# Nanobody design against Arabidopsis thaliana protein LURP-one-related 7

Target sequence: MADSETPYHPDPEDLRRIPVDLFASKKLPGLSSGDLGFADSSEHLVFILRKSSSSLKSLLDSSGVPLFSISRLHNGVWELHKGDVEKRKDLVLTVKRTSKRFSKTESEVSFAGESSENLVIKGVPFQKSCTIYSQDSIVAQTSLMYKLRQIYVGRSKFRLTIFPGSIDHSLVVAMVAIFLQG

Starting nanobody, numbered sequentially: ELQLVESGGGLVQAGGSLTVSCAASGFTFDDYAMGWSRQAPGKERELVAGITSGGSTYYADSVEGRFTISRDNAKNTLYLQMNSLKPEDTAMYYCAADQYYDSSGWEYFDYWGQGTQVTVSG

Co-folded model of the target and the binder:
């Protein structure tokens, strides 16, 4: 029995085994002024981060439909809620800084409900450096575009690589947005 | 229109202290990452310190422990407190601003001020 007799059939699980890159940029087709877009490698818009006020932002899908609202509490904890900023629904997760040593920051993501598994985010927010861990596994990581500068001058601001796993990409983008802001 | 205006530069003796500030106008200051870059004659621009909109800071190794960056969002003002100054800190100091998750490094900041001169004698 040879495996060469079975044609490759890409299903959702096989497609998720390959890391996905999103490119953060302020200049993309269909992006409104003032928004930050996350696009795929073909520059198709996937997510939009939009400011509603100094402490409140929305994560939207490519059609502009609100997915989540992002808010910072007075104690420095960040909250992610489903829905529009004007009508927030269920709390999805919180992000709290747990360590700051010089320029390096560590934060913990706690999901709402009865889940006991938290994520850890480590990096240097000012340098757009961010790695999200689930225990020993890397969920997602940002990378700097400076080595591609001469090839891609003026295009993308940073790249977000999301590794195969069970965490929804919109949640990953939201967690990155929270960590790099603060 | 966005403007960044630095002030507070001057001549100071080695070992001394100086605070430079940057007044910002024409944009929502809270939303911007801010930073200080410096350039000495004949040298490349160097990122000295940075601060995100949420207050996380960054310092170049050469100034860590001696310089402190801070921001007052109510006054739209960025500060750099420079202590234990050395002659090698002599440079033109530039305020810079970057909206959202711009590229790393100072060559990709969207907006820059005209600079304020800091000269450390000794």
């Amino acid at each position: 029995m040879a495996d060469s007799e079975t044609p490759y059939h890409p299903d959702p699980e096989d497609l998720r085994r390959i890391p996905v890159d999103l490119f953060a940029s302020k200049k993309l087709p269909g992006l409104s002024s003032g928004d930050l877009g996350f696009a795929d490698s073909s520059e198709h818009l996937v997510f939009i981060l939009r400011k509603s006020s100094s402490s409140l932002k929305s994560l939207l899908d490519s059609s502009g439909v609100p997915l989540f609202s992002i808010s910072r509490l007075h104690n420095g904890v960040w909250e992610l809620h489903k829905g529009d900023v004007e009508k927030r629904k269920d709390l999805v997760l919180t992000v709290k800084r747990t360590s700051k040593r010089f320029s390096k920051t560590e934060s913990e993501v706690s999901f709402a409900g009865e889940s006991s598994e938290n994520l850890v985010i480590k990096g240097v927010p000012f340098q757009k450096s961010c790695t999200i861990y689930s225990q020993d596994s890397i969920v997602a990581q940002t990378s700097l575009m400076y080595k591609l500068r001469q090839i891609y001058v003026g295009r993308s601001k940073f790249r977000l690589t999301i590794f195969p796993g069970s965490i929804d990409h919109s949640l990953v983008v939201a967690m990155v947005a929270i960590f790099l802001q603060g | 229109e966005l403007q960044l205006v630095e002030s507070g530069g001057g001549l100071v003796q080695a070992g001394g202290s100086l605070t430079v500030s940057c007044a910002a106008s024409g944009f929502t200051f809270d939303d911007y990452a801010m930073g200080w870059s410096r350039q000495a004659p004949g040298k490349e621009r160097e990122l000295v310190a940075g601060i995100t909109s949420g207050g996380s800071t960054y310092y170049a190794d050469s100034v860590e422990g001696r310089f402190t960056i801070s921001r007052d969002n109510a006054k739209n003002t960025l500060y750099l407190q420079m202590n234990s100054l050395k002659p090698e800190d002599t440079a033109m100091y530039y305020c810079a601003a970057d909206q959202y998750y711009d590229s790393s490094g100072w060559e990709y900041f969207d907006y820059w001020g005209q600079g304020t001169q800091v000269t450390v004698s000794g």

All structures and binding effects here are computed predictions, not experimental measurements.

## CDR2, CDR3 and the framework

Problem: A mutant swaps G to Y at position 54, Y to S at 58 and E to Q at 107. Does it retain, exceed or fall short of the starting design's predicted binding?

Solution: It falls short, so the start remains the baseline, our best design so far. Neither has a reliable pose, so contacts cannot explain the loss.

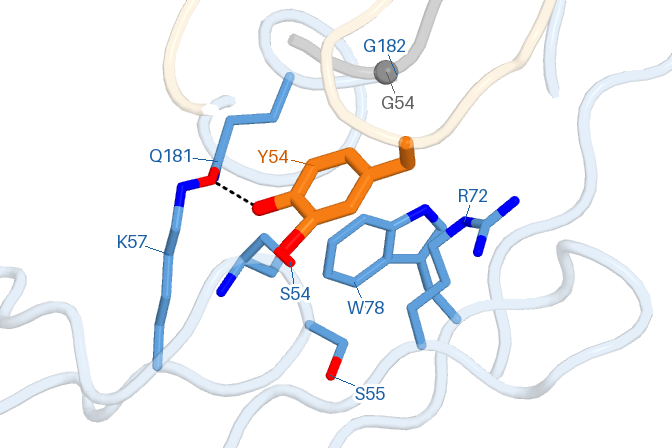
G to Y at position 54 (old side chain gray, new orange), with target R72, W78 and Q181 in blue. These views use one predicted model apiece and draw its polar contacts as dashes; the text follows the consensus of the predictions, so the two can differ.

Problem: Before we order S to T at position 62, E to K at 64 and Y to F at 100, do they hurt predicted binding?

Solution: No, they are essentially neutral, and the baseline stays. The binder's placement remains uncertain.

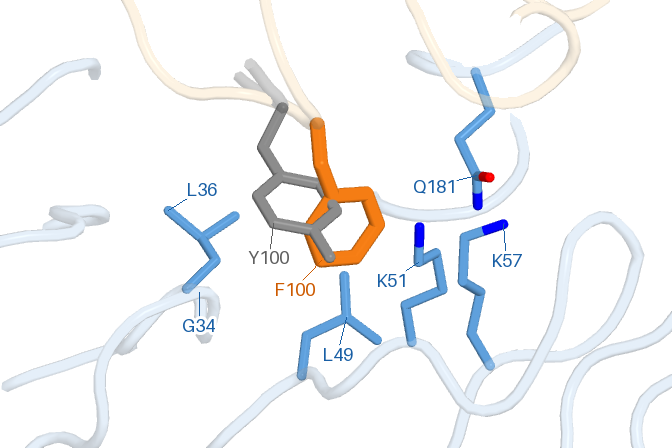
Y to F at position 100, with target L36, L49 and K51.

Problem: Sort S to T at position 62, E to K at 64 and Y to L at 101 by predicted binding: stronger, weaker or unchanged?

Solution: Weaker, so the mutant is dropped. There is no dependable pose to show why.

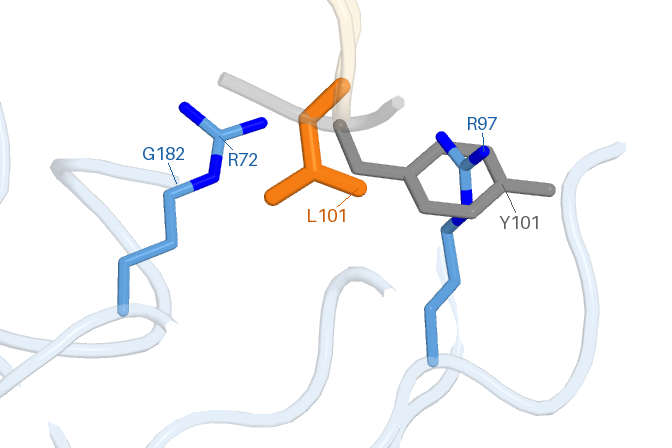
Y to L at position 101, old binder overlaid on the new pose, with target R72 and R97.

Problem: With S to T at position 62, E to K at 64 and Y to F at 101, does predicted binding match, exceed or trail the baseline's?

Solution: It matches, and the baseline stands. The pose is still unresolved, but only position 101 differs from the previous mutant, suggesting that an aromatic ring suits it better than leucine.

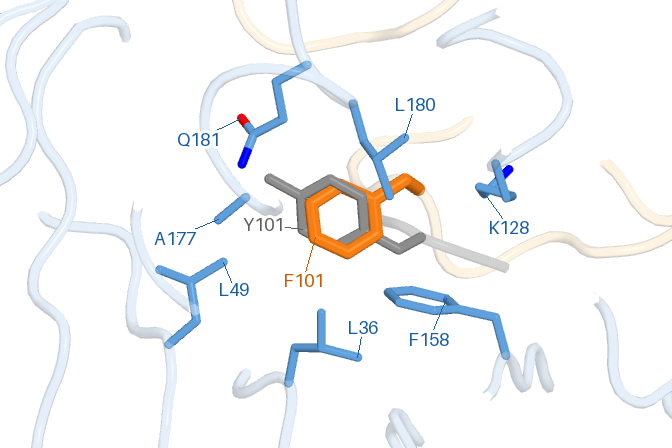
Y to F at position 101, with target L36, F158 and L180.

Problem: Would S to T at position 62, E to K at 64 and W to Y at 106 harm predicted binding?

Solution: No, they help, and this mutant becomes the baseline. A credible pose emerges, though K64 only grazes target F102, and T62 and Y106 make no lasting contact. These contacts do not explain the gain, and no swap is isolated.

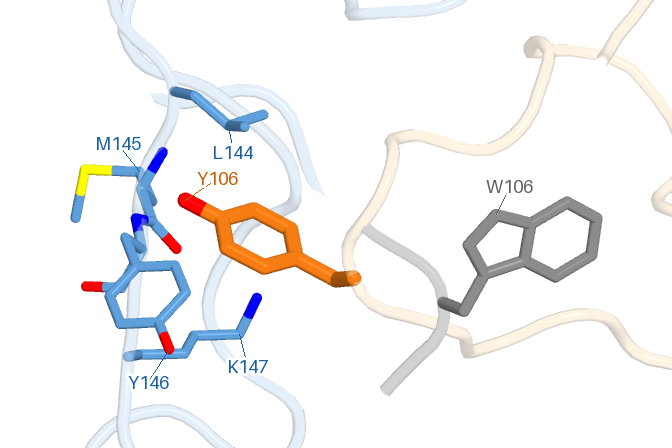
W to Y at position 106, with target L144, Y146 and K147.

## The CDR3 aromatics and their surroundings

Problem: Is Y to W at position 100 predicted to make binding stronger, weaker or no different?

Solution: Weaker, so Y100 stays. It lies against target L36, L49, K51 and K57 and hydrogen-bonds to the K51 backbone. With tryptophan the pose becomes uncertain, perhaps because this baseline needs the hydroxyl or cannot accommodate the larger ring.

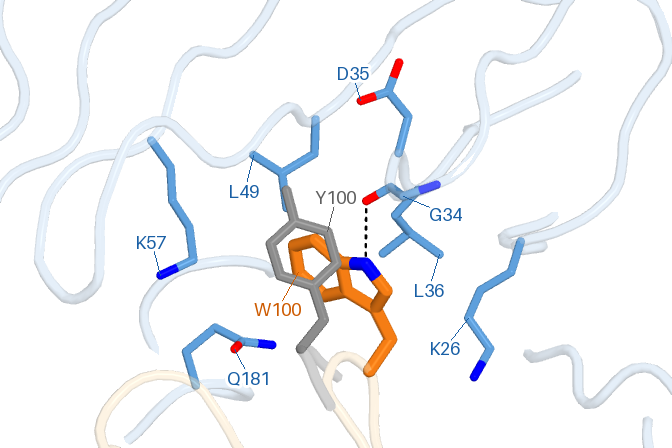
Y to W at position 100, with target L36, L49 and K57.

Problem: Determine whether A to V at position 33 with Y to W at 106 retains, exceeds or falls short of the baseline's predicted binding.

Solution: It falls short and is discarded. In the baseline, CDR1's A33 brushes target F126 and Y106 has no stable partner. The mutant loses the defined pose, and either swap could be responsible.

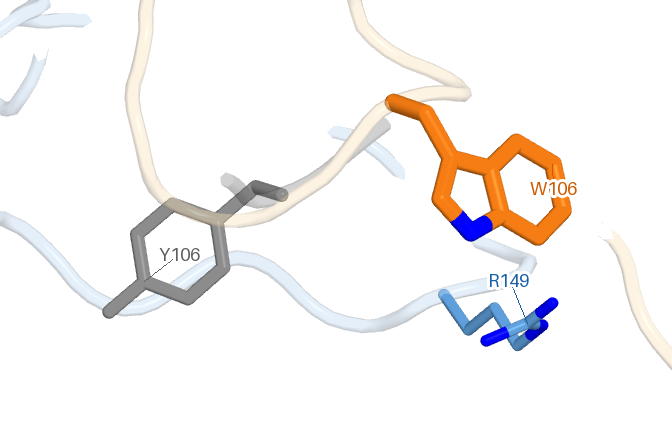
Y to W at position 106, old binder overlaid on the new pose, with target R149.

Problem: Before ordering Y to W at position 101, should we expect binding to suffer?

Solution: No, it is predicted to be neutral, and the baseline stays. Y101 rests on target L36, L49 and K128. Tryptophan also reaches target F158, A177, L180 and Q181, but binder Q99 loses a hydrogen bond to target K26. The site seems to accept a larger ring without net benefit.

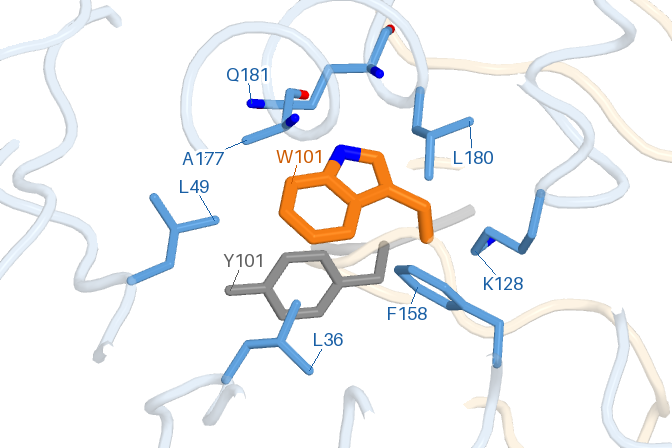
Y to W at position 101, with target L36, F158 and L180.

Problem: Classify Y to F at position 101, D to G at 102 and Y to W at 106: stronger, weaker or unchanged predicted binding?

Solution: Far stronger, and all three enter the baseline. F101 leaves target L49 but gains F158, A177, L180 and Q181, a largely nonpolar patch suited to a ring without a hydroxyl. Where D102 only skims target K128, G102 hydrogen-bonds to it through the backbone, while W106 has no persistent contact. Glycine's flexibility may help seat the ring, though the effects are not separated.

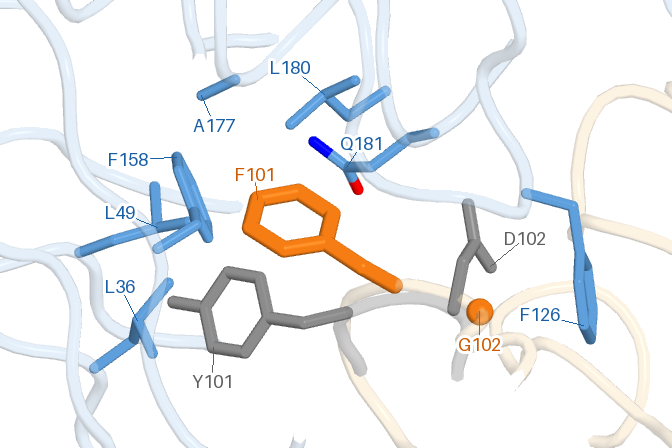
Y to F at position 101 and D to G at 102, with target L36, F126 and F158.

Problem: Does Y to L at position 100 with G to D at 102 preserve, raise or lower predicted binding?

Solution: It lowers it sharply, and the baseline holds. Y100 hydrogen-bonds to the backbone of target G34, L49 and K51, which leucine's side chain cannot do, and aspartate may restrict the loop at 102. No reliable pose remains.

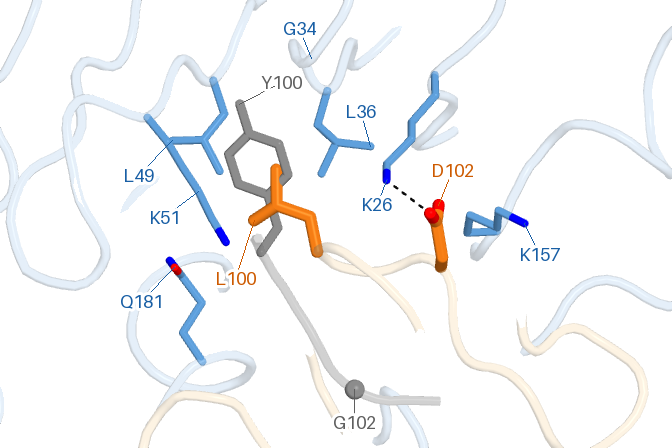
Y to L at position 100 and G to D at 102, with target G34, L49 and K51.

## CDR1 and CDR2 alongside CDR3

Problem: Before we order D to E at position 30, Y to N at 32 and Y to E at 108, do they cost any predicted binding?

Solution: No, they are about neutral and are not kept. Position 30 retains its backbone bond to target R72, and 32 still skims target K51. E108 gains a salt bridge to target K128 while binder D31 loses one to target K51, so the changes may cancel.

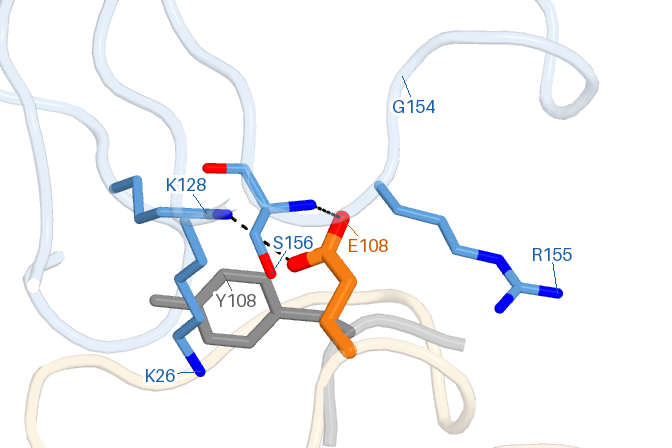
Y to E at position 108, with target K26, K128 and R155.

Problem: Which bin fits A to T at position 33 with G to D at 102: stronger, weaker or unchanged predicted binding?

Solution: Far weaker, so neither is kept. A33 has no regular partner in this baseline, whereas G102 bonds to target K128. The mutant cannot be placed reliably. Suspicion again falls on losing glycine, although threonine may contribute.

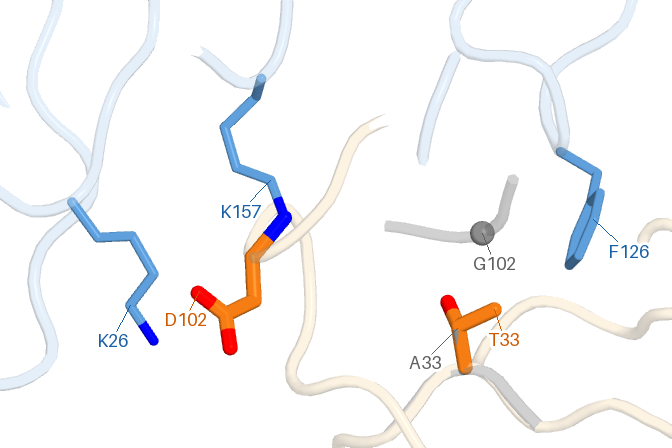
G to D at position 102 and A to T at 33, old binder overlaid on the new pose, with target K26 and F126.

Problem: Take D to Q at position 31, T to K at 52, G to Q at 54 and G to D at 102. Does predicted binding match, exceed or trail the baseline's?

Solution: It trails by a wide margin, and the baseline stays. The pose becomes uncertain, plausibly because every replaced residue has a partner: D31 forms a salt bridge with target K51, T52 and G54 bond to the target's Q181 backbone, and G102 bonds to target K128.

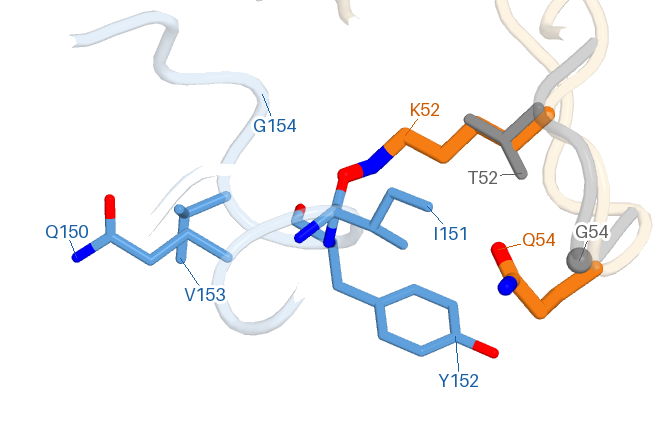
T to K at position 52 and G to Q at 54, old binder overlaid on the new pose, with target I151 and Y152.

Problem: Would F to R at position 27, G to A at 35, S to E at 53, Y to W at 100 and S to E at 103 hurt predicted binding?

Solution: No, they help, and all five join the baseline. E53 forms salt bridges with target K57 and R72, which serine cannot. W100 keeps most of tyrosine's packing and adds target K26 and R50. E103 trades a backbone bond with target F126 for a salt bridge to K128, while binder R27 and A35 make little or no contact. W100 alone fared worse earlier, so its value may depend on its surroundings.

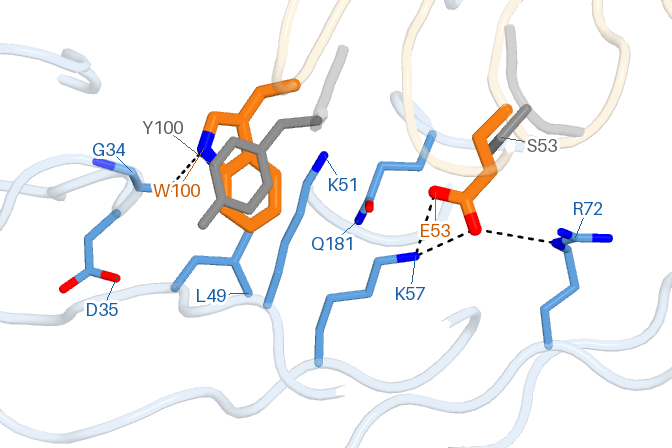
Y to W at position 100 and S to E at 53, with target L49, K57 and R72.

Problem: Sort Q to N at position 99, W to E at 100 and F to Y at 101: stronger, weaker or unchanged predicted binding?

Solution: Far weaker, and the mutant is dropped. The pose shifts, and position 99 loses its backbone bond to target K51. E100 pairs with that lysine but gives up tryptophan's broad packing, and Y101 leaves the nonpolar patch for target G34. A salt bridge apparently cannot make up for these losses.

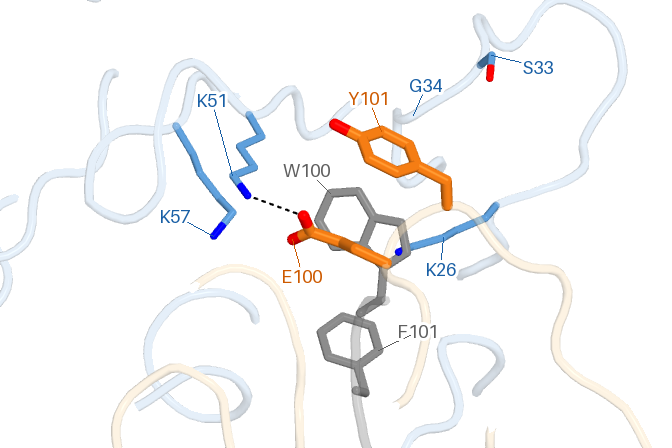
W to E at position 100 and F to Y at 101, old binder overlaid on the new pose, with target G34 and K51.

Problem: Do T to H at position 57, Y to S at 58 and W to D at 100 maintain, raise or lower predicted binding?

Solution: They lower it greatly, and the baseline stands. T57 makes only glancing contact, but Y58 lies against target F126 and Q127, and W100 covers target L36 and L49. Replacing both rings with small polar groups probably removes too much packing, and no dependable pose survives.

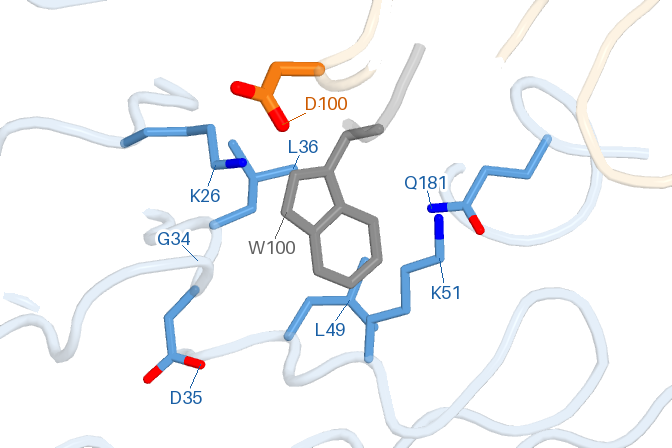
W to D at position 100, with target L36, L49 and K51.

## Framework position 64 and the middle of CDR3

Problem: Before we order K to R at position 64, E to S at 103 and E to Q at 107, do they impair predicted binding?

Solution: No, they help slightly and form the new baseline. S103 gives up the salt bridge to target K128 and restores the backbone bond with target F126. R64 now brushes target F102, and position 107 still lacks a steady partner. The restored bond may help, but it is not tested alone.

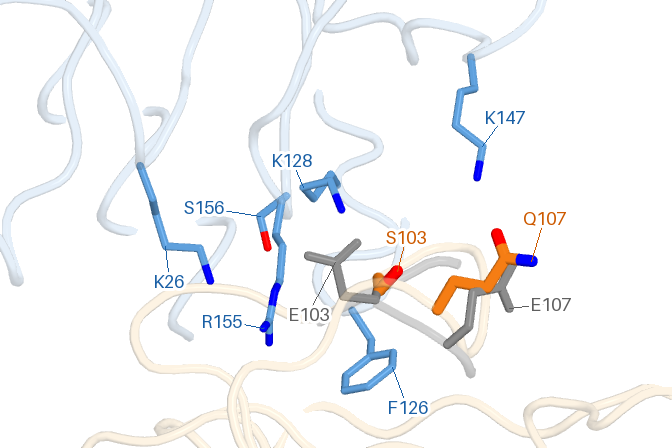
E to S at position 103 and E to Q at 107, with target F126 and K128.

Problem: Is R to K at position 64 with S to A at 104 predicted to bind more strongly, more weakly or the same?

Solution: More weakly, so the baseline stays. Both positions touch the target only lightly, before and after. Despite some gains elsewhere, binder T52 loses its packing against target P125 and F126, and binder G54 its bond to target R97, suggesting an indirect cost in CDR2.

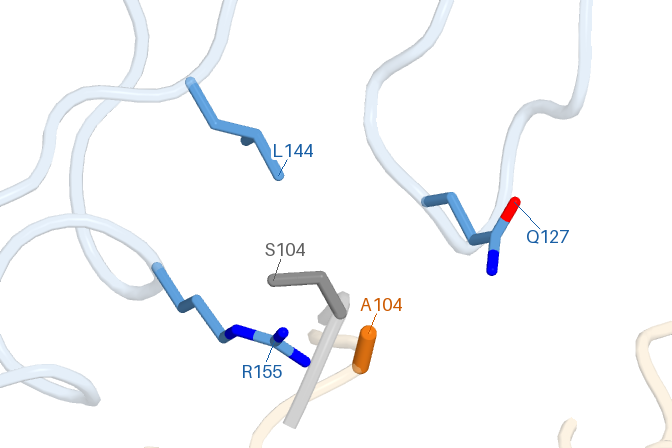
S to A at position 104, with target Q127, L144 and R155.

## The whole interface

The best design carries R27, A35, E53, T62, R64, W100, F101, G102 and Q107. It has a confidently modelled interface and is predicted to bind far better than the start.

Final sequence: ELQLVESGGGLVQAGGSLTVSCAASGRTFDDYAMAWSRQAPGKERELVAGITEGGSTYYADTVRGRFTISRDNAKNTLYLQMNSLKPEDTAMYYCAADQWFGSSGWQYFDYWGQGTQVTVSG

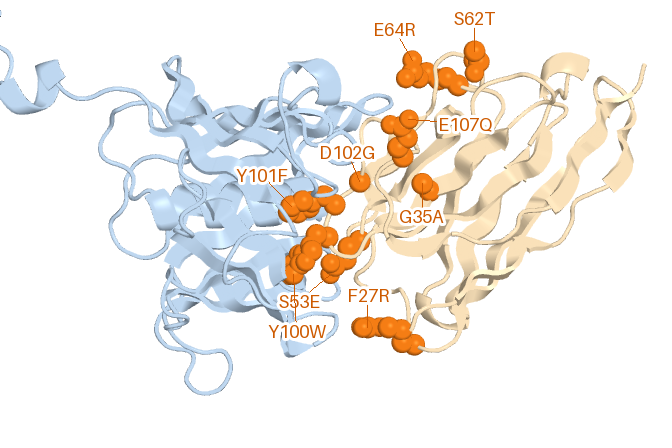
The final complex, with the target pale blue, the binder pale orange and side chains that differ from the start as orange spheres.

The predictions favor two aromatic residues in CDR3: W or Y at 100, depending on context, against target L36, L49 and K51, and F at 101 against target F158, A177 and L180. They favor following these with G102 and S103, whose backbones bond to target K128 and F126.

In CDR2, the favored design has small T52 and G54 along the target's Q181 backbone, and aromatic Y58 on target F126. Acidic side chains meet the target's basic ones: binder D31 pairs with K51, binder E53 with K57 and R72, and binder D98 and D110 with K26.

The predictions disfavor nonaromatic residues at 100, leucine at 101, a return to aspartate at 102, bulk at 52 or 54, and serine at 58, though most of this evidence comes from combined swaps.